How does a binder grip a surface where greasy and polar side chains sit side by side? This site on CSON005956, a protein from Diptera, mixes leucine, valine and tyrosine with acids and serines, and covering a polar group without giving it a partner costs energy. Our binder is a 121-residue nanobody.

Target: MTLARNVTALSGKSAYLSCRVINLGNKTVSFVRHRDLHILTVGTYTYTSDQRFTATYHRDINEWTLQIKWAQKRDAGAYECQISTQPVKSFSIDLNIVGKLHIKQKKISSSNFYLVEY

Starting nanobody: QVQLVETGGGSVQAGDSLTLSCAASERISSFIGMGWYRQVPGKEREPVAALMIETDKTNYADSVEGRFTISRDNAKNTMYLRMSSLKPEDTAVYYCAALKSTGGGLPYLYWGQGTQVTVSS

Structure prediction before any mutation:
């Protein structure tokens, strides 16, 4: 089962997109950007020429994480982590990028803060 | 090798609708995603629409959102781009593309030959 996830990151900071992958032996995990079907990473190898993208594997929790350094508004949108099964299994992640200038009357009920520009 | 053949291009007037088709040499269910790109002479090829096969999630360029619809028909092994409210700015060669995992797990993007769409005022 795959649930779409939403991740919010501040403009200019790193965004972290993660998917948990149950061990399927020698299968490969890739990250793909939906809007242009651009291949970002294959395993831990950064396939895209954009060096802001790095994928790491966290073995103790079976989790693959894509880092997008200095995330910008243009990076917002849907991404997918894909497992090289036949047929391919995938997990969709929606990335939202918010400004870091202002929070006005934002209720902060946990440790999360969002700055809203006036 | 995956072969993709676009059809349905042509000349229309602003405000008209047109549907492009992309027939694939393999079952669409074997692809990670499919999409449409377009290219105006002298400019780089740009993404127009994409469809992720397992999830049916779609993505559209801002310039076509609300006017274009990507879809597929697995039985006909064909992807479509329904273009409505066409503008002269939509004039371009339209390419379909398919993303597939190869042996060893490396994804690869296959391209069609392109079909011309011309929108007159």
């Amino acid at each position: 089962m795959t649930l779409a996830r939403n991740v919010t990151a501040l403009s200019g900071k790193s965004a972290y997109l993660s998917c948990r992958v149950i061990n399927l032996g020698n299968k490969t995990v890739s990250f793909v950007r939906h809007r242009d079907l651009h291949i970002l990473t294959v395993g831990t190898y950064t396939y895209t020429s954009d060096q802001r993208f790095t994928a790491t594997y966290h073995r103790d929790i079976n989790e693959w994480t894509l880092q997008i350094k200095w995330a910008q508004k243009r990076d917002a949108g849907a991404y997918e982590c894909q497992i090289s099964t036949q047929p391919v299994k995938s997990f969709s992640i929606d990335l939202n990028i918010v400004g870091k200038l202002h929070i006005k009357q934002k209720k902060i009920s946990s440790s999360n803060f969002y700055l809203v520009e006036y | 090798q995956v072969q993709l053949v676009e059809t349905g291009g042509g000349s229309v007037q602003a405000g008209d609708s047109l549907t492009l088709s992309c027939a694939a040499s393999e079952r669409i269910s074997s692809f990670i995603g499919m999409g449409w790109y377009r290219q105006v002479p002298g400019k780089e090829r740009e993404p127009v629409a994409a469809l992720m096969i397992e999830t049916d999630k779609t993505n559209y360029a801002d310039s076509v959102e609300g006017r274009f619809t990507i879809s597929r028909d697995n039985a006909k092994n064909t992807m479509y781009l329904r273009m409505s409210s066409l503008k002269p700015e939509d004039t371009a060669v339209y390419y379909c593309a398919a993303l597939k995992s190869t042996g060893g797990g490396l994804p690869y993007l296959y391209w069609g030959q392109g079909t011309q769409v011309t929108v007159s005022s």

Nothing here was tested at the bench: the structures and all effects on binding are computed. Numbering runs sequentially along each chain, not by an antibody scheme. Every change is in the nanobody, and each mutant is built on and compared with the best design so far, called the reference.

Problem: What does M52N+K100L+L109K do? Met52 in CDR2 rests against target His34, Leu37 and Glu80. In CDR3, Lys100 has no steady partner and Leu109 meets target Leu37.

Solution: The modelled interaction gets much weaker. No reliable pose emerges, so the cause is unclear.

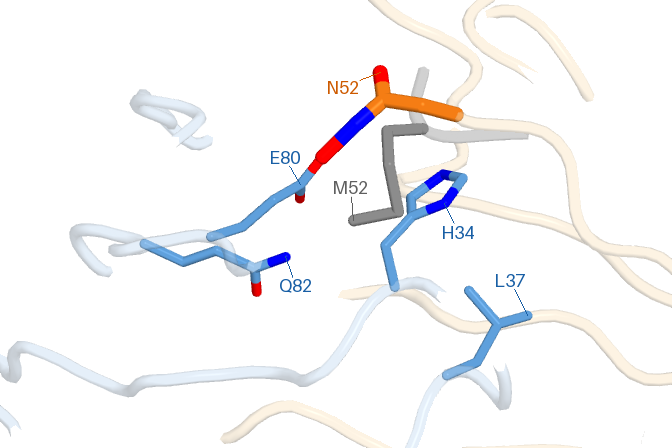
M52N near target His34, Leu37, Glu80 and Gln82, with the old side chain gray, the new one orange and target residues blue. Only one of the repeated predictions is pictured each time, with dashes for its possible hydrogen bonds; some don't hold up in repeat predictions, and the text doesn't count them.

Problem: How does S29V+G33P fare? These CDR1 residues only graze the target, Ser29 at Pro87 and Gly33 at Leu37.

Solution: Predicted affinity is far lower, with no dependable pose. Proline may distort a backbone that glycine leaves free.

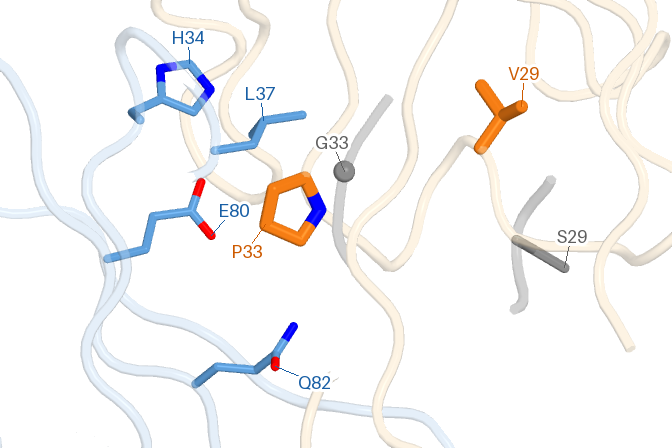
S29V+G33P with target His34, Leu37, Glu80 and Gln82.

Problem: What about G33R+N59S? Gly33 brushes target Leu37, and Asn59 in CDR2 leans on target Arg35.

Solution: The pair is predicted to be strongly deleterious, and the pose becomes uncertain. Arginine may simply be too big for the space.

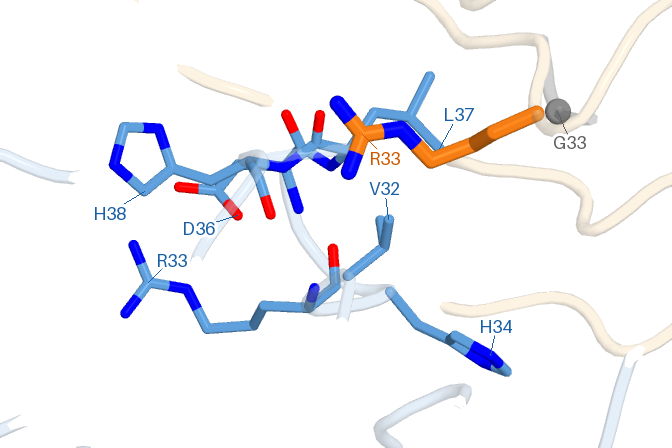
G33R overlaid on the reference pose, near target Val32, His34 and Leu37.

Problem: What happens with M52V+E54D? Met52 contacts target His34, Leu37 and Glu80, while Glu54 touches target Lys89 and hydrogen-bonds to Ser90.

Solution: This mutant is predicted to bind more weakly and has no clear pose. Both replacements are shorter and may fall short of their partners.

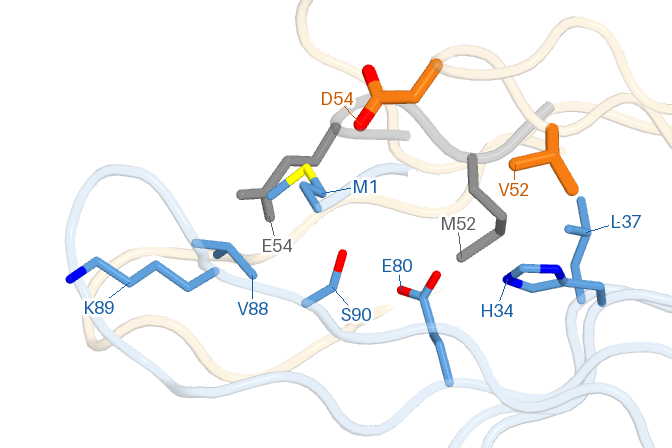
M52V+E54D with target Leu37, Glu80, Lys89 and Ser90.

Problem: What follows from S30Y+L106W+L109K? Ser30 has no steady contact, Leu106 in CDR3 lies on target Val42 and Tyr47, and Leu109 meets target Leu37.

Solution: The modelled interaction gets stronger, and this becomes the reference. Trp106 extends the contact to target Tyr45. Lys109 keeps target Leu37 and hydrogen-bonds to the backbone there and at Asp36, while Tyr30 finds no steady partner. The broad ring and the new bonds could both contribute.

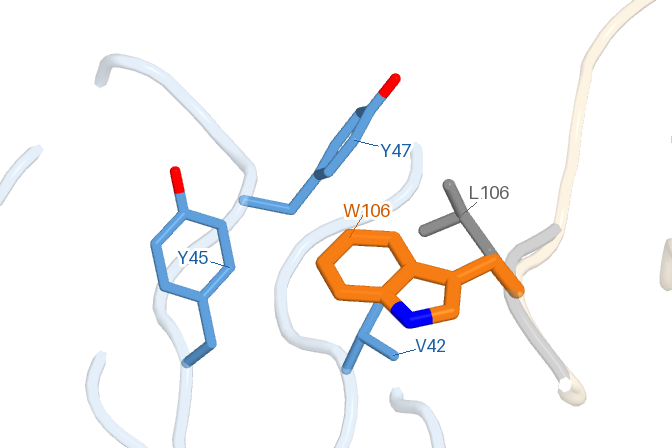
L106W with target Val42, Tyr45 and Tyr47.

Problem: What is the effect of G33N+A50L? Gly33 skims target Leu37, and Ala50 in CDR2 sits against it.

Solution: Predicted affinity drops steeply, leaving no trustworthy pose. Two larger side chains may crowd the same leucine.

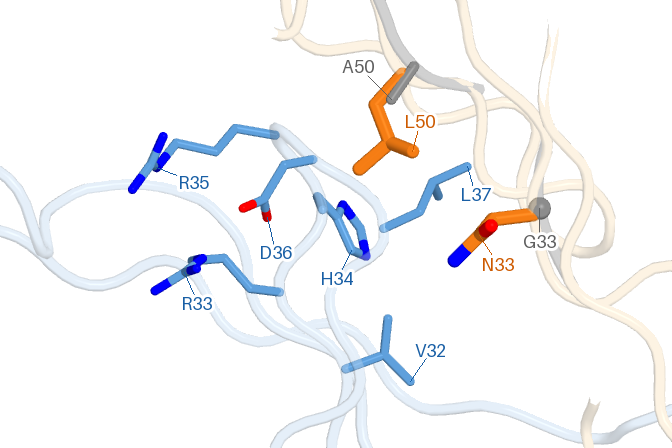
G33N+A50L overlaid on the reference pose, near target His34, Arg35 and Leu37.

Problem: How about K57P+N59F+S101D? Lys57 in CDR2 hydrogen-bonds to target Ser92 and forms a salt bridge with Asp94. Asn59 touches target Arg35, and Ser101 grazes target Ser84 and Val88.

Solution: The combination is computed to be highly unfavorable, with an unresolved pose. Proline cannot supply the salt bridge, though the other changes may matter too.

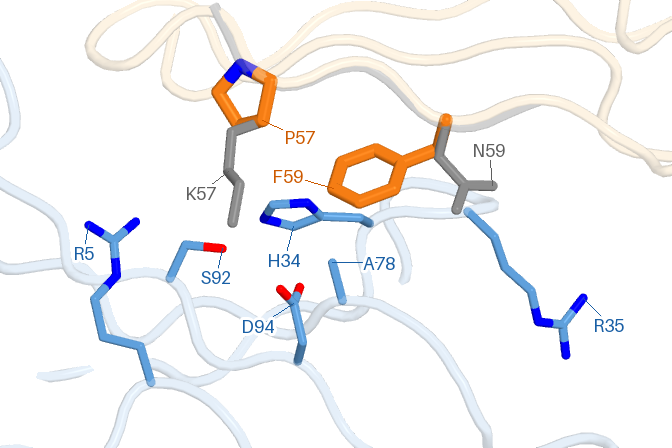
K57P+N59F overlaid on the reference pose, near target Arg35, Ser92 and Asp94.

Problem: Where does G33P+G104L+K109E lead? Gly33 and Gly104 lightly touch target Leu37 and Thr28, respectively. Lys109 bonds to the target backbone at Asp36 and Leu37.

Solution: It is predicted to bind far more weakly, without a reliable pose. Glutamate cannot donate lysine's hydrogen bonds and may repel target Asp36, and losing the glycines could add strain.

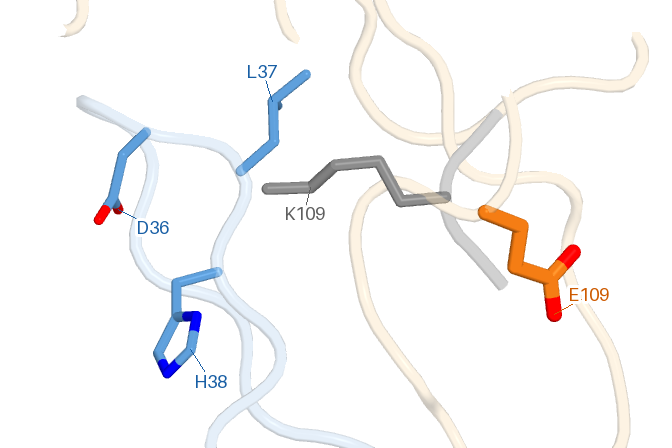
K109E overlaid on the reference pose, near target Asp36, Leu37 and His38.

Problem: What does M52N+S101L+K109L bring? Met52 lies against target His34, Leu37 and Glu80, Ser101 brushes target Ser84 and Val88, and Lys109 holds the target backbone.

Solution: Again the modelled interaction gets much weaker and no pose is convincing. Leucine at 109 forfeits the side-chain hydrogen bonds, which may be part of the reason.

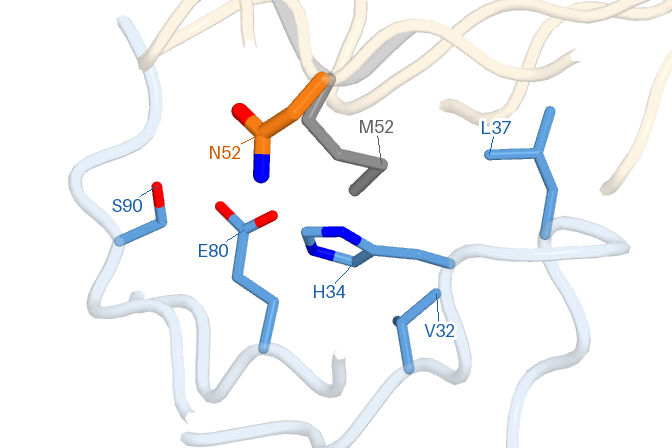
M52N overlaid on the reference pose, near target His34, Leu37 and Glu80.

Problem: What comes of M52N+W106K? Met52 has the same neighbors, and Trp106 covers target Val42, Tyr45 and Tyr47.

Solution: Predicted affinity is lower. Asn52 hydrogen-bonds to target Glu80 and Ser90, but Lys106 only skims target Val42, and Lys57 loses its bond to target Ser92. Uncovering the tyrosines is the likely cost.

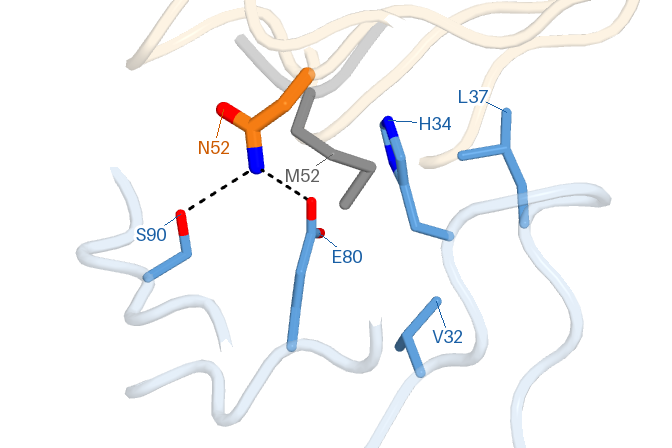
M52N with target His34, Leu37, Glu80 and Ser90.

Problem: And I32S+M52N? Ile32 in CDR1 presses on target Gln82 and Val88, and Met52 on target His34, Leu37 and Glu80.

Solution: This mutant is predicted to bind much more tightly and becomes the reference. Ser32 hydrogen-bonds to target Gln82 while still touching Val88. Asn52 bonds to target Glu80 and Ser90, though Lys57 lets go of target Ser92. Polar groups once covered by greasy side chains now have partners, which plausibly explains the gain.

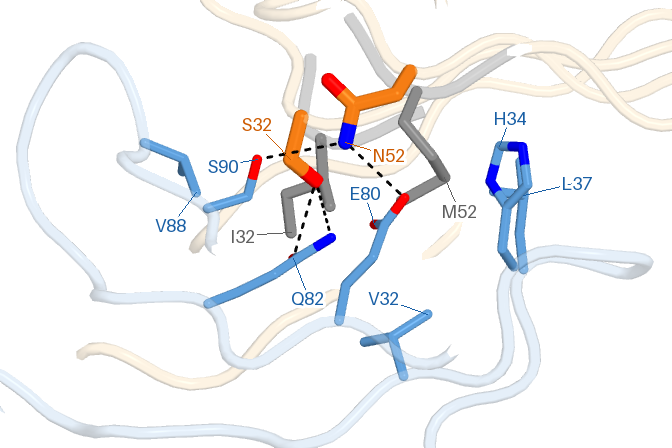
I32S+M52N with target Glu80, Gln82, Val88 and Ser90.

Problem: What results from E54Q+A97V? Glu54 makes a salt bridge with target Lys89 and hydrogen-bonds to Ser90. Ala97 in CDR3 has no steady contact.

Solution: The pair is predicted to be beneficial and is carried forward. Gln54 merely brushes target Pro87 and Val88, and Val97 grazes target Leu37. Asn52 settles against target Glu80, and Lys57 against target Ser92. Given the lost bonds, the contacts do not readily explain this result.

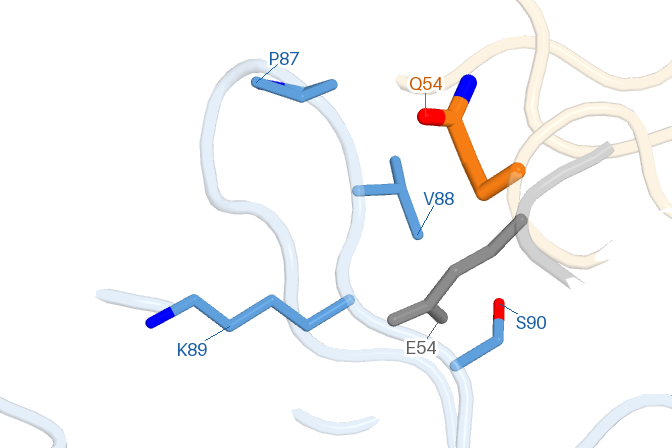
E54Q with target Pro87, Val88, Lys89 and Ser90.

Problem: How does G33D+N52Q compare? Gly33 grazes target Leu37, and Asn52 bonds to target Glu80 and Ser90.

Solution: The modelled interaction gets weaker. Asp33 contacts target Leu37 and bonds to Gln82, but brings its negative charge close to target Glu80. Gln52 loses asparagine's hydrogen bonds, and Ala50 and Lys57 slip off target Leu37 and His34, respectively. Repulsion and poorer fit probably combine.

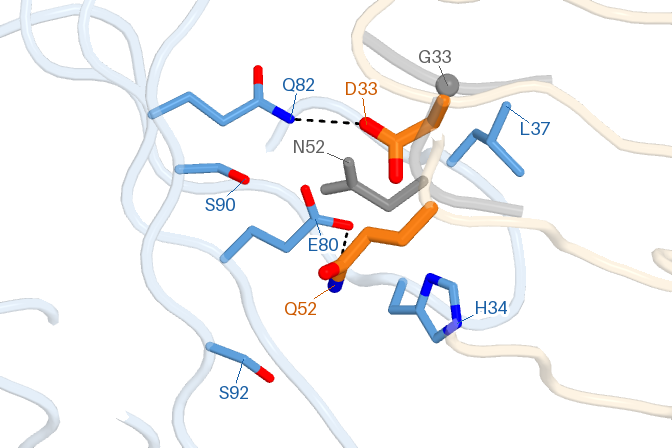
G33D+N52Q with target Leu37, Glu80, Gln82 and Ser90.

Problem: What does F31L+G33A change? Phe31 has no steady partner, and Gly33 lightly touches target Leu37.

Solution: The pair is predicted to be neutral, so the reference stays. Leu31 remains unengaged, while Ala33 nestles against target Leu37. A methyl group apparently fits here.

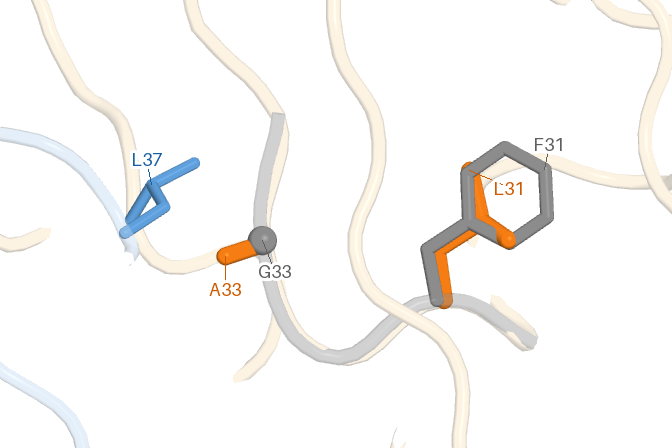
F31L+G33A with target Leu37.

Problem: What about G35I+A50H? Gly35 in CDR1 skims target Leu37, and Ala50 fits against target His34, Arg35 and Leu37.

Solution: Predicted affinity is far lower, and no pose is dependable. Added bulk around target Leu37 is again a likely cause.

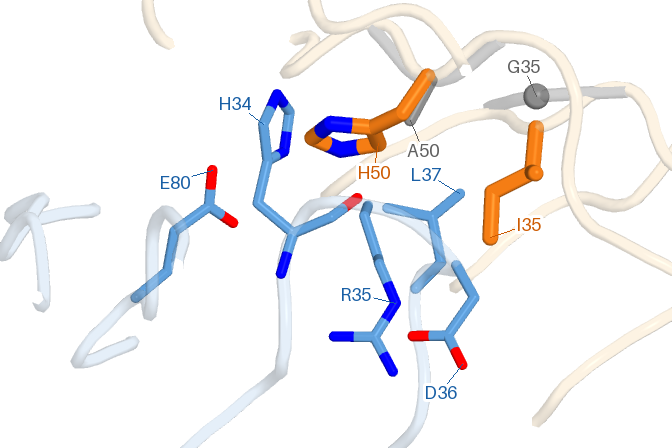
G35I+A50H overlaid on the reference pose, near target His34, Arg35 and Leu37.

Problem: How does S32D+N52M+K109L turn out? All three old residues hydrogen-bond to the target: Ser32 to Gln82, Asn52 to Glu80 and Ser90, and Lys109 to the Asp36 backbone.

Solution: The mutant is computed to be strongly unfavorable. Asp32 still touches target Gln82 and Val88, Met52 regains its original contacts, and Leu109 rests on target Leu37. The hydrogen bonds are gone at all three positions, however, and packing alone seems unable to compensate.

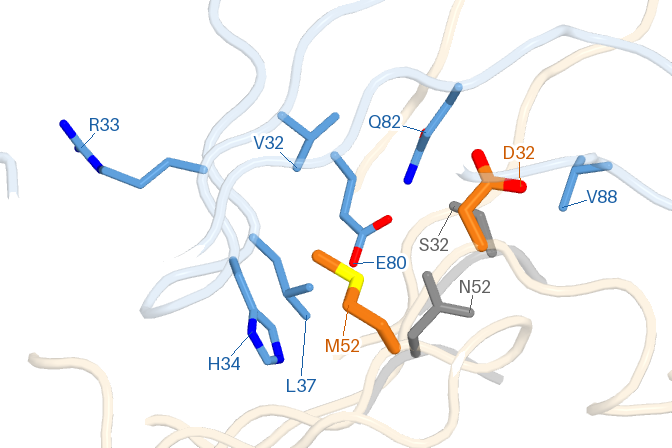
S32D+N52M with target Leu37, Glu80, Gln82 and Val88.

Problem: What happens with Y30S+N52M? Tyr30 brushes target Gln86, and Asn52 bonds to target Glu80 and Ser90.

Solution: Predicted affinity is about the same, and the reference is kept. Ser30 makes no steady contact. Met52 lies on target His34, Leu37 and Glu80, while the nanobody's Thr55 and Lys57 pick up bonds to target Glu80 and Ser92, perhaps compensating. This hints that position 32 drove much of the I32S+M52N gain, though no single change tests it.

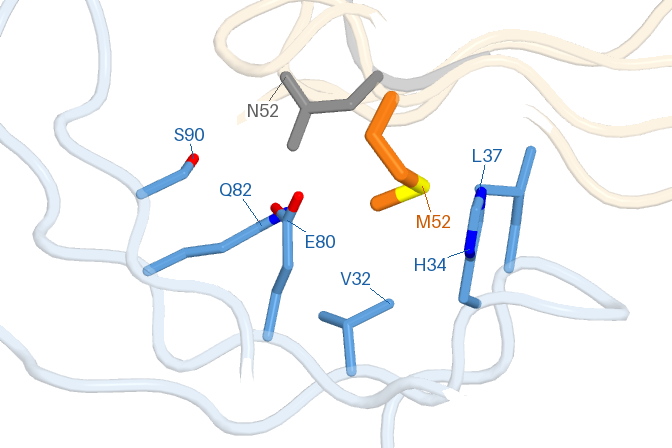
N52M with target His34, Leu37, Glu80 and Ser90.

Problem: What is the effect of N52Q+W106Y? Asn52 links target Glu80 and Ser90, and Trp106 spans target Val42, Tyr45 and Tyr47.

Solution: The mutant is predicted to bind much more weakly. Gln52 bonds to target Glu80 but misses Ser90, Tyr106 keeps only target Val42, and the nanobody's Ser32 and Lys57 lose packing contacts. The smaller ring and longer amide may both be responsible.

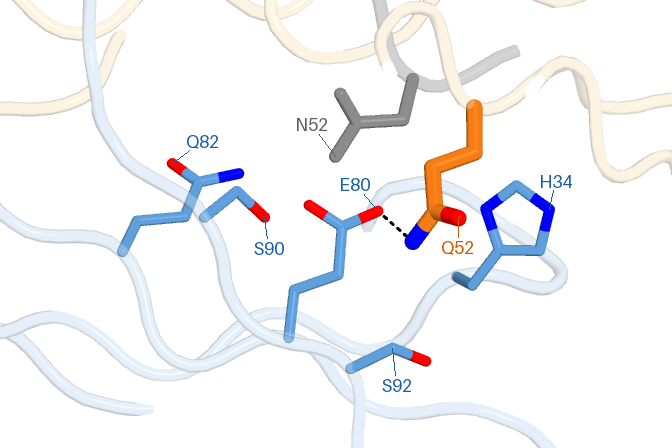
N52Q with target His34, Glu80 and Ser90.

The best design overall carries S30Y+I32S+M52N+E54Q+A97V+L106W+L109K. Its modelled interface is confident, and its predicted affinity is far higher than the starting nanobody's.

Final nanobody: QVQLVETGGGSVQAGDSLTLSCAASERISYFSGMGWYRQVPGKEREPVAALNIQTDKTNYADSVEGRFTISRDNAKNTMYLRMSSLKPEDTAVYYCVALKSTGGGWPYKYWGQGTQVTVSS

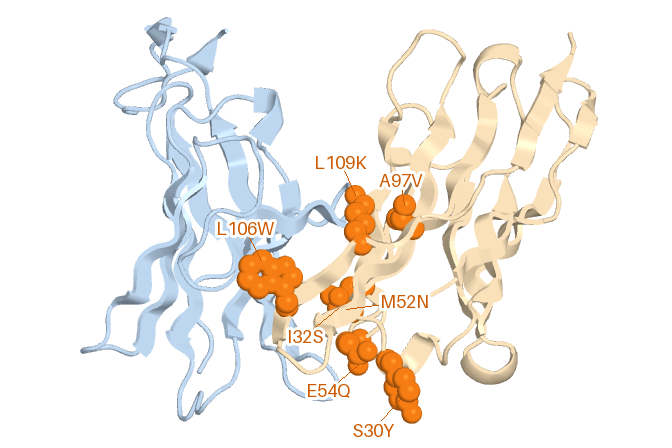
The final complex, with the target pale blue, the nanobody pale orange and side chains that differ from the start as orange spheres.

So what does this target want? The predictions favor a broad aromatic, tryptophan, at nanobody position 106 over target Val42, Tyr45 and Tyr47, with Leu99 and Pro107 covering target Val32, Ile39 and Val42. They favor a small hydrogen-bonding serine at 32 facing target Gln82, and lysines at 57 and 109 for target Asp94 and the Asp36 backbone. Position 52 takes asparagine or methionine beside target Glu80. The nanobody's Tyr37 and Pro47 hold target Asp36, and its Asn59 rests on target Arg35.

Since the changes came in groups, the cautions are inferences. Keep nanobody positions 33, 35 and 50 small around target Leu37, avoid acids at 32, 33 and 109, and avoid proline at 33 and 57. The predictions also lean against glutamine at 52 and against giving up the tryptophan at 106.